A phenylalanine near the C terminus of a DUF1488 family protein from Bordetella lies among several side chains of an antibody Fv, the binder followed here. Nothing has been measured: all structures and effects on binding are a model's predictions.

Target: MFDETARFSPNPKGVAFAFDDRGGDPCVGWVSVDALAELMGKDLSQSEALAAYEKHFCRIHAIVERKISVSQGSRVFVEDLFGA

Starting design: VH: EVQLQESGPSLVKPSQTLSLTCSVTGDSVSSHAWSWIRKFPGNKLEYMGYILRDGSSGYHPSLKSRISITRDTSKNQHYLQLSSVTTEDTATYYCANFEFAYWGEGTLVTVSA VL: DIVLTQSPATLSVTPGDSVSLSCRASQSVSSLLHWYQQKSHESPRLLIKYASTLVSGIPSRFSGSGSGTDFTLSINSVETEDFGMYFCQQSLYAPITFGGGTKLEIK

The predicted pose of the binder on its target:
Amino acid sequence: MFDETARFSPNPKGVAFAFDDRGGDPCVGWVSVDALAELMGKDLSQSEALAAYEKHFCRIHAIVERKISVSQGSRVFVEDLFGA
Amino acid sequence: EVQLQESGPSLVKPSQTLSLTCSVTGDSVSSHAWSWIRKFPGNKLEYMGYILRDGSSGYHPSLKSRISITRDTSKNQHYLQLSSVTTEDTATYYCANFEFAYWGEGTLVTVSA
Amino acid sequence: DIVLTQSPATLSVTPGDSVSLSCRASQSVSSLLHWYQQKSHESPRLLIKYASTLVSGIPSRFSGSGSGTDFTLSINSVETEDFGMYFCQQSLYAPITFGGGTKLEIK
Repeated sequence: MFDETARFSPNPKGVAFAFDDRGGDPCVGWVSVDALAELMGKDLSQSEALAAYEKHFCRIHAIVERKISVSQGSRVFVEDLFGA
Repeated sequence: EVQLQESGPSLVKPSQTLSLTCSVTGDSVSSHAWSWIRKFPGNKLEYMGYILRDGSSGYHPSLKSRISITRDTSKNQHYLQLSSVTTEDTATYYCANFEFAYWGEGTLVTVSA
Repeated sequence: DIVLTQSPATLSVTPGDSVSLSCRASQSVSSLLHWYQQKSHESPRLLIKYASTLVSGIPSRFSGSGSGTDFTLSINSVETEDFGMYFCQQSLYAPITFGGGTKLEIK
């Protein structure tokens, strides 16, 4: 389930969100607009970035869970999509 | 509608640099991340690396010392260079988009003396 | 590197049979597991993304299931055009890795 309350976060540009992980524990995360733009193949407006998060949330949430599990934080960057 | 086509020599000698071109039609090369994948004899697929929309690249750790992925936006092409090849680099080479939804036709490169 | 082990290596069937192809990951890849078909002299074709999402244009006789480490591609009533190689691929961990493939061949 994607976070319907996700919001655009400036400096650096990204989308901030919250979700429950596989164990039901709350997680907070953030994905860069650049990562979302790579997924969508175009530059994104603020509203388009929110829509891109909603479209790709399964992938983004899985990456957050992986990074938390190895103590790499909870932020998703472009590089995470390819090892992702 | 996006189409990818690999081109380059089909035969390369050991110790030389393998150089391949991926020509992109139906979209701009600068609008997407692109990947190179190769398929060895025996059907083993190996992800080689990528180039991002900003032109920066990332590589498989086992290839990092001898691989380069670059692009030329004016020609709408991206490139693979693999240096110091051996016969173990004989494979069919594919370019693909980031999501692997679009693949080129592939080009067989044989490394042989 | 995440190792994806596909079994069986070869599956010989008659058109009309229903089959299941296995992909097992060396550690959890969540649902970031994708399936490809490659016929002779063709490029790979994406069939299933995110373990169970059928790609637009792929026949509904294909389906995917699983999460974590164990994944299955199912083909209900195999058709003659389905013979070829099938590969799984994970996208959670760098580097991206593929399975060794299952060859689906006519009996």

Numbering is sequential along each chain rather than by an antibody scheme. Binder residues carry VH or VL, and unprefixed residues are the target's.

That phenylalanine, F82, touches VH A33, VH Y50, VH L52, VH F98 and VL I96. VH R53 forms a salt bridge with D43, while the VL loops lie along the helix bearing R59, A62 and R66. Each step mutates the working design, the best so far.

## Step 1: VH 31 and VL 32

Consider VH S31Q/VL L32Q. Predicted affinity falls sharply, and the start remains the working design. VH S31 only grazes G41 and K42, whereas VL L32 rests against R59 and A62. A polar glutamine may spoil that packing, but the variant cannot be placed confidently on the target.

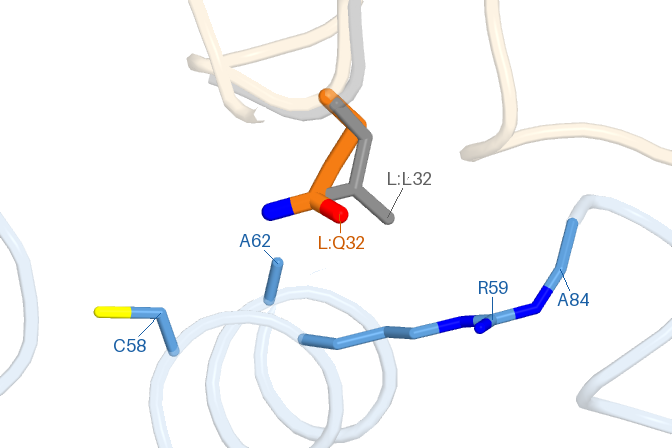
VL L32Q, with the old side chain gray, the new one orange, and target residues C58, R59, A62 and A84 blue. Dashes in these pictures mark polar contacts in a single prediction; only those that persist from model to model count as bonds in the text.

## Step 2: VH 98 and VL 91

VH F98Q/VL S91D improves predicted binding, and both mutations are carried forward. VH Q98 still touches F82 but gives up the ring's contacts with L39, R59 and L81. VL D91 forms a salt bridge with R59, which the serine hardly reaches. Charge pairing plausibly outweighs the lost packing, though neither mutation is tested alone.

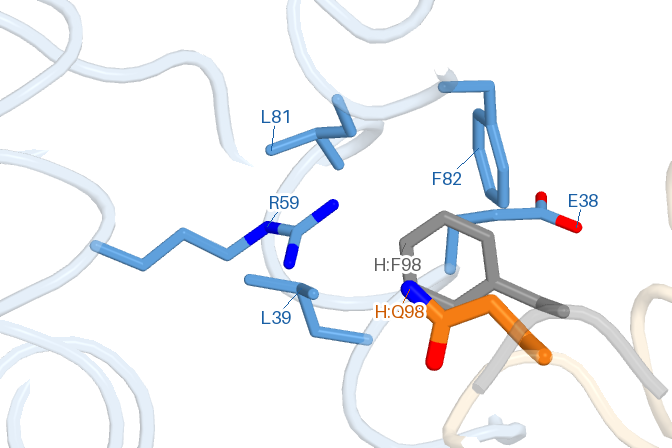
VH F98Q beside E38, L39, R59, L81 and F82.

## Step 3: VH 98, VL 30 and VL 93

Modelled with the target, VH Q98P/VL S30A/VL Y93F seems no different as a binder and is set aside. VH P98 still meets F82, VL A30 stays peripheral, and VL F93 lies against R66 as tyrosine does, suggesting that the hydroxyl adds little.

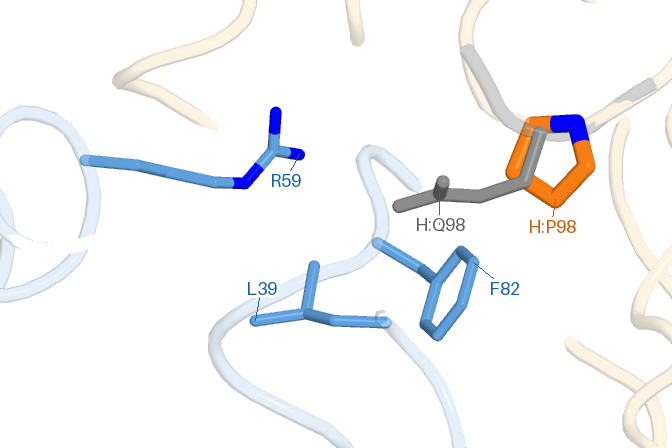
VH Q98P with L39, R59 and F82.

## Step 4: VH 98 and VH 99

VH Q98L/VH E99D produces essentially unaltered binding in the model and is not kept. Leucine preserves the F82 contact, while the shorter aspartate loses only a faint touch on L39 and H56. VH 98 appears to accept quite different side chains.

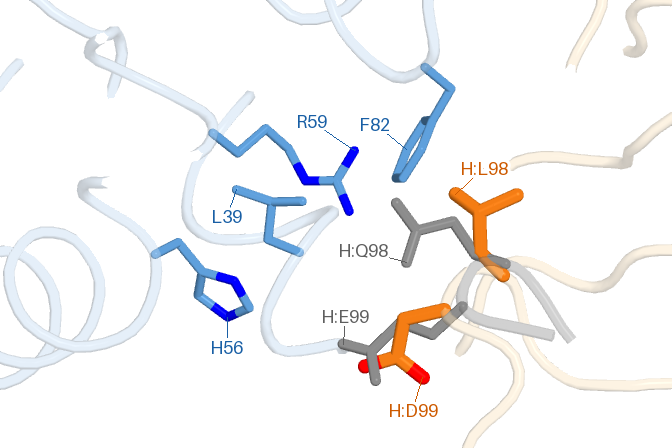
VH Q98L/VH E99D near L39, H56, R59 and F82.

## Step 5: VL 30 and VL 92

Take VL S30T/VL L92F. Predicted affinity is greatly lowered, so the working design stands. VL L92 fits against A62, I63 and R66, with a backbone hydrogen bond to R66, while VL S30 skims R22 and A62. Added bulk at either position could crowd the helix, though there is no reliable pose to inspect.

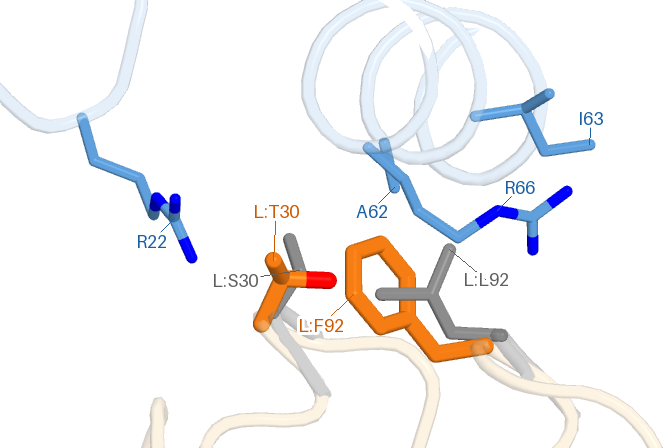
VL S30T/VL L92F with R22, A62, I63 and R66.

## Step 6: VH 27 and VH 32

What VH D27Q/VH H32R does to computed binding is improve it, and both mutations are kept. VH Q27 comes just within reach of G41, and VH R32 brushes E38 and M40 as well as the histidine's neighbour, G41. Such faint contacts explain little, but a more positive loop may suit the acidic E38 and D43.

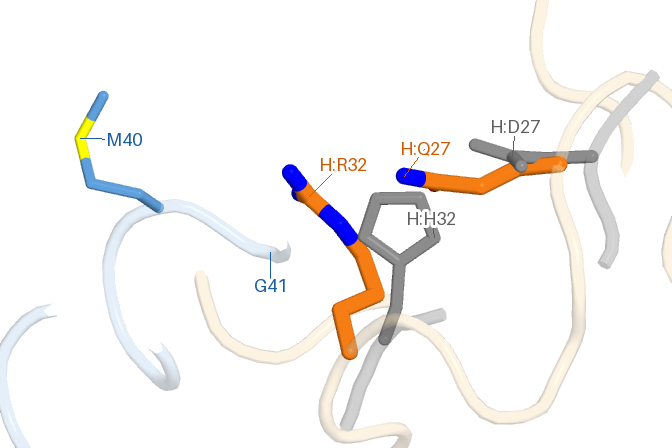
VH D27Q/VH H32R beside M40 and G41.

## Step 7: VH 31 and VH 57

The modelled VH S31Q/VH S57A variant binds about as well as the working design, which stays. VH Q31 grazes G41 and K42 just as serine does, and VH 57 makes no lasting contact either way. This tolerance points to VL L32Q as the likelier cause of the loss in step 1.

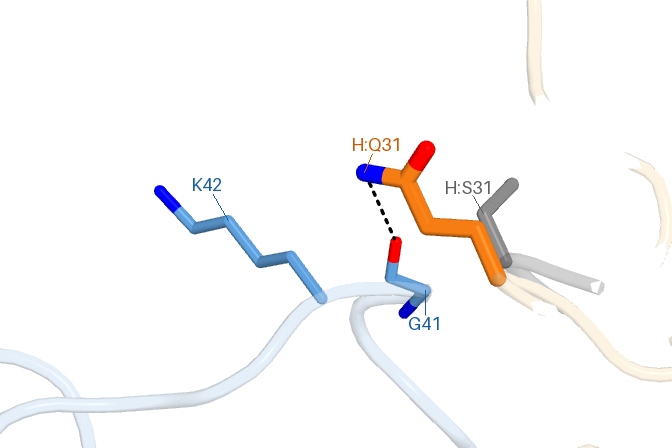
VH S31Q next to G41 and K42.

## Step 8: VH 30, VH 98 and VL 92

VH S30T/VH Q98L/VL L92N yields much the same predicted binding and is not adopted. VH 30 stays off the target and VH 98 stays on F82. VL N92 keeps the backbone hydrogen bond to R66 and trades leucine's packing for a side-chain hydrogen bond to that arginine, perhaps an even exchange.

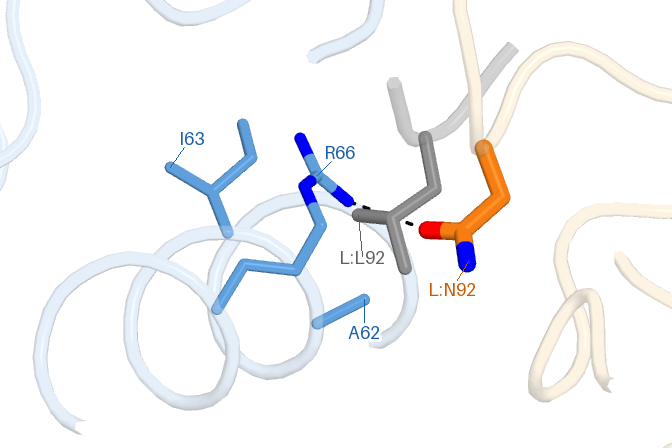
VL L92N with A62, I63 and R66.

## Step 9: VL 32 and VL 96

Consider VL L32F/VL I96S. Computed affinity drops steeply, and the pair is discarded. VL F32 still meets R59 and A62, and VL S96 still meets G83, adding a backbone hydrogen bond. However, VL Y50 loses its C58 contact and its hydrogen bond to R59, and VL L92 stops packing against R66. The larger ring may displace its neighbours, or serine may leave a gap.

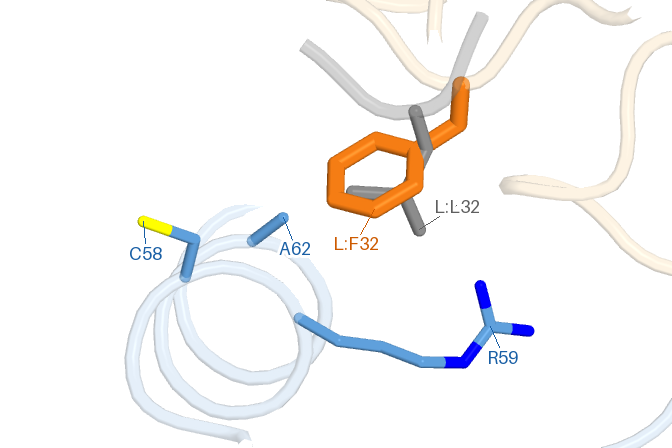
VL L32F beside C58, R59 and A62.

## Step 10: VH 98, VL 55 and VL 92

VH Q98L/VL V55L/VL L92N improves predicted binding, and all three mutations join the working design. VH L98 retains F82, and VL N92 again exchanges packing for a hydrogen bond to R66, now also bonding to A84, backbone to backbone. As in step 8, VH Q27 gains a hydrogen bond to the G41 backbone.

This variant differs from that one only in having VL V55L and lacking VH S30T. Neither position steadily touches the target, so the benefit is presumably indirect.

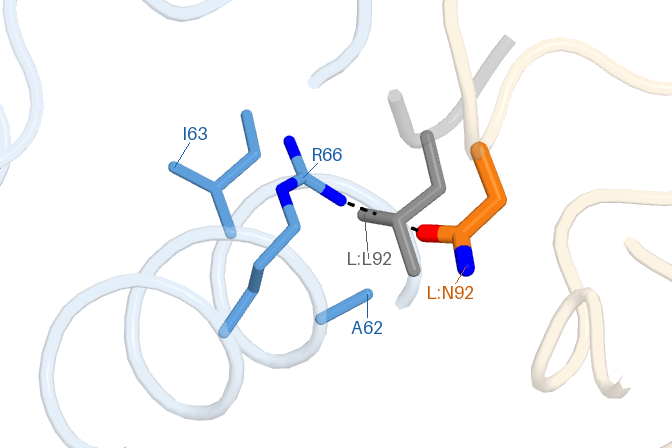
VL L92N alongside A62, I63 and R66.

## Step 11: VH 31, VH 99 and VL 30

In the model, VH S31T/VH E99K/VL S30Y is a far weaker binder and is dropped. VH E99 rests against L39, while both serines sit at the rim. The charge reversal or the bulky tyrosine could be responsible, but no dependable pose emerges to tell us.

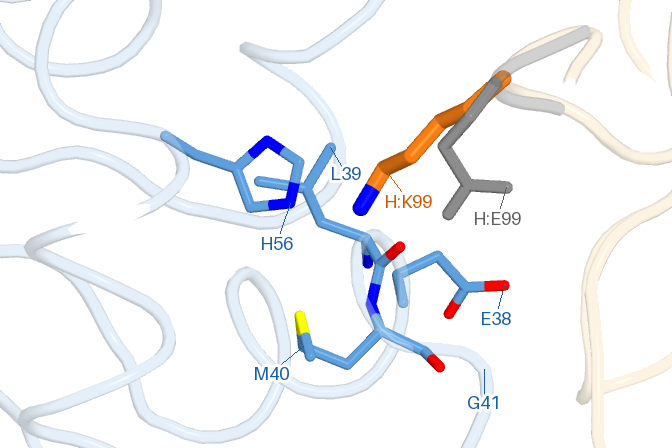
VH E99K, with the variant laid onto the earlier design's pose, near E38, L39 and H56.

## Step 12: VH 50 and VL 91

VH Y50F/VL D91E produces much weaker predicted binding and is rejected. The ring still meets F82 and the longer acid still pairs with R59, now packing against it too. Yet VL Y50 loses its hydrogen bond to R59, and VL S31 leaves C58. Glutamate may disturb the geometry around the arginine, although the missing hydroxyl at VH 50 could also matter.

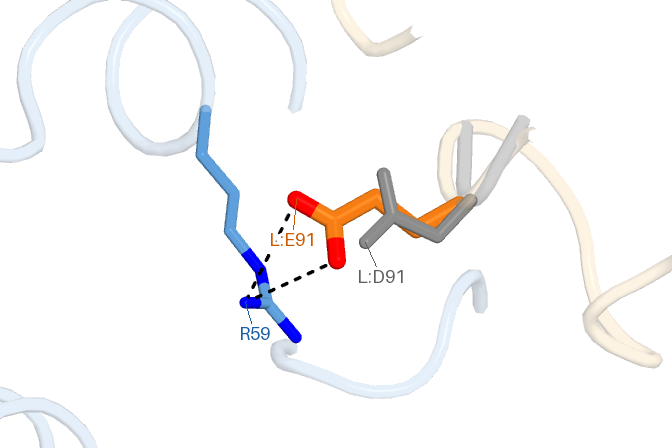
VL D91E beside R59.

## Step 13: VH 31, VH 99 and VL 92

Take VH S31T/VH E99M/VL N92T. Predicted affinity is far lower, and none is kept. VH T31 grazes E38 instead of G41 and K42, and VH M99 reaches L81 as well as L39. VL T92 retains only the backbone bond to R66. The pose shifts, with VH R32 gaining a salt bridge to E38 as VH L52 leaves E38 and F82. The new contacts apparently cannot replace the old.

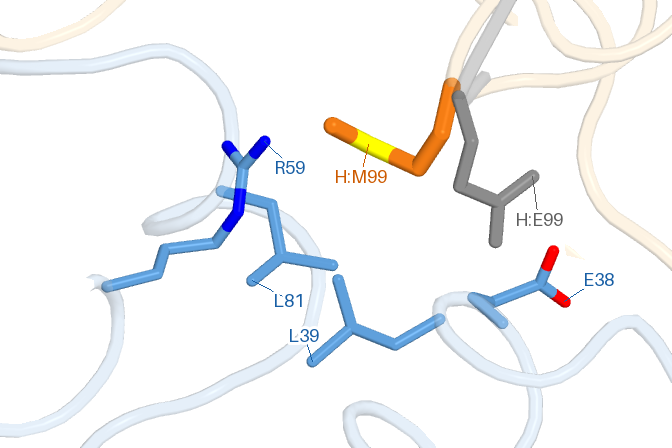
VH E99M, with the old binder laid onto the new pose, among E38, L39, R59 and L81.

## Step 14: VH 32, VH 53 and VL 30

VH R32L/VH R53M/VL S30L severely reduces computed binding and is set aside. VH R32 lies against G41, VH R53 against A37 and E38 while pairing with D43, and VL S30 skims A62. The variant's placement is uncertain, but removing two positive charges beside an acidic patch is a likely cost.

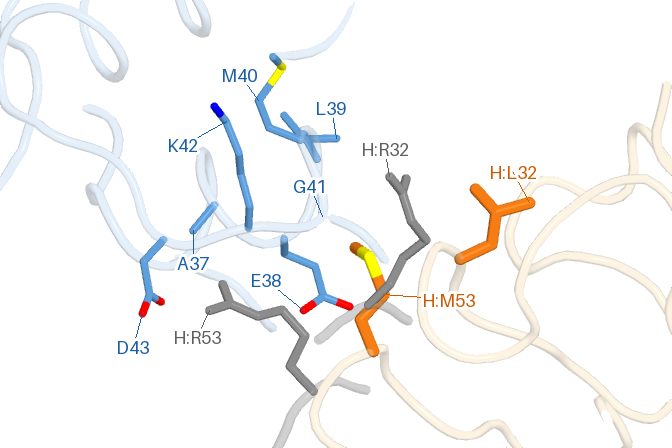
VH R32L/VH R53M along the target stretch from A37 to D43.

## Step 15: VL 30, VL 32 and VL 50

Modelled in complex, VL S30V/VL L32G/VL Y50R seems a much weaker binder and is discarded. VL S30 is peripheral, but VL L32 and VL Y50 together cover H56, C58, R59 and A62, the tyrosine hydrogen bonding to H56 and R59. No convincing pose results. Glycine probably removes packing, and arginine may repel R59.

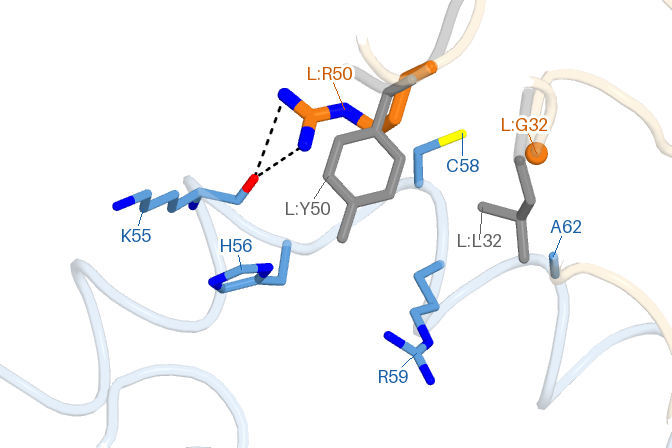
VL L32G/VL Y50R with K55, H56, C58, R59 and A62.

## Step 16: VH 31 and VH 32

What VH S31E/VH R32K produces is weaker predicted binding, so the working design holds. The contacts do not explain it: VH 31 still grazes G41 and K42, and VH 32 still rests on G41. An added negative charge may be unwelcome near E38 and D43.

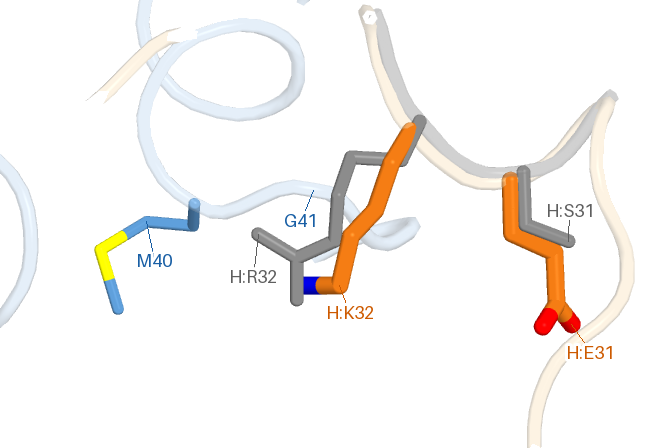
VH S31E/VH R32K beside M40 and G41.

## Step 17: VH 52 and VH 53

Consider VH L52Y/VH R53F. Expected affinity falls a long way, and neither is retained. VH L52 sits against E38 and F82, where tyrosine may be too large, and phenylalanine cannot reproduce the salt bridge from VH R53 to D43. Without a trustworthy pose, either explanation remains open.

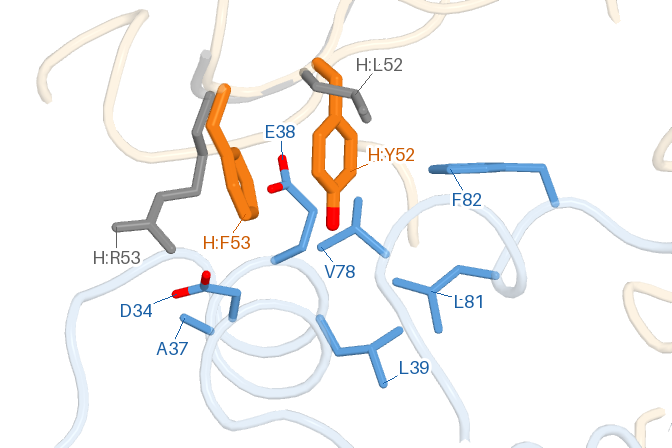
VH L52Y/VH R53F, with the variant laid onto the earlier design's pose, near A37, E38, V78 and F82.

## Step 18: VH 34 and VH 99

VH W34R/VH E99D greatly reduces predicted binding and is not kept. VH D99 only brushes E38 and L39, and the hydrogen bonds from VH Q27 to G41 and VL N92 to A84 disappear. VH 34 has no steady target contact in either form. Since VH E99D is tolerated in step 4, suspicion falls on losing the tryptophan, which may support its loop from within.

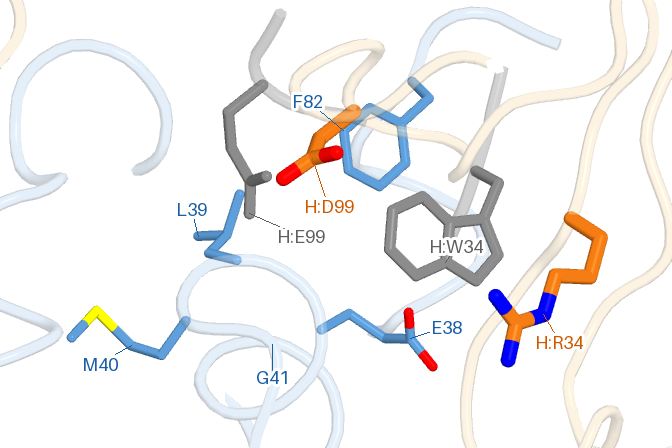
VH W34R/VH E99D with E38, L39, M40, G41 and F82.

## The resulting design

The best design is that of step 10, predicted to bind far better than the start, with moderate confidence in its modelled interface. It carries VH D27Q/VH H32R/VH F98L and VL V55L/VL S91D/VL L92N.

Final design: VH: EVQLQESGPSLVKPSQTLSLTCSVTGQSVSSRAWSWIRKFPGNKLEYMGYILRDGSSGYHPSLKSRISITRDTSKNQHYLQLSSVTTEDTATYYCANLEFAYWGEGTLVTVSA VL: DIVLTQSPATLSVTPGDSVSLSCRASQSVSSLLHWYQQKSHESPRLLIKYASTLLSGIPSRFSGSGSGTDFTLSINSVETEDFGMYFCQQDNYAPITFGGGTKLEIK

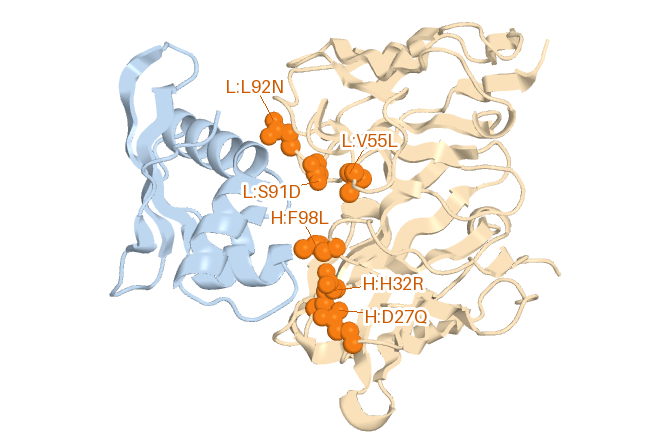
The whole final complex, with the target pale blue, the binder pale orange, and side chains that differ from the start as orange spheres.

Around F82, the predictions favor a largely hydrophobic surround of VH Y50, VH L52 and VH L98, with latitude at VH 98. At R59, they favor a short acid at VL 91, a hydrogen-bonding tyrosine at VL 50 and leucine at VL 32. Farther along that helix, asparagine or leucine at VL 92 suits R66. Facing A37 to D43, they favor neutral glutamine at VH 27 and arginines at VH 32 and VH 53, with VH E99 retained against L39.

Because the mutations come in groups, the cautions are inferences. The predictions argue against aromatic replacements at VL 32, VL 92 or VH 52, a positive charge facing R59, a longer acid at VL 91, and the loss of VH W34. They also disfavor making VH 31, VH 32 or VH 53 less positive beside the target's acidic patch.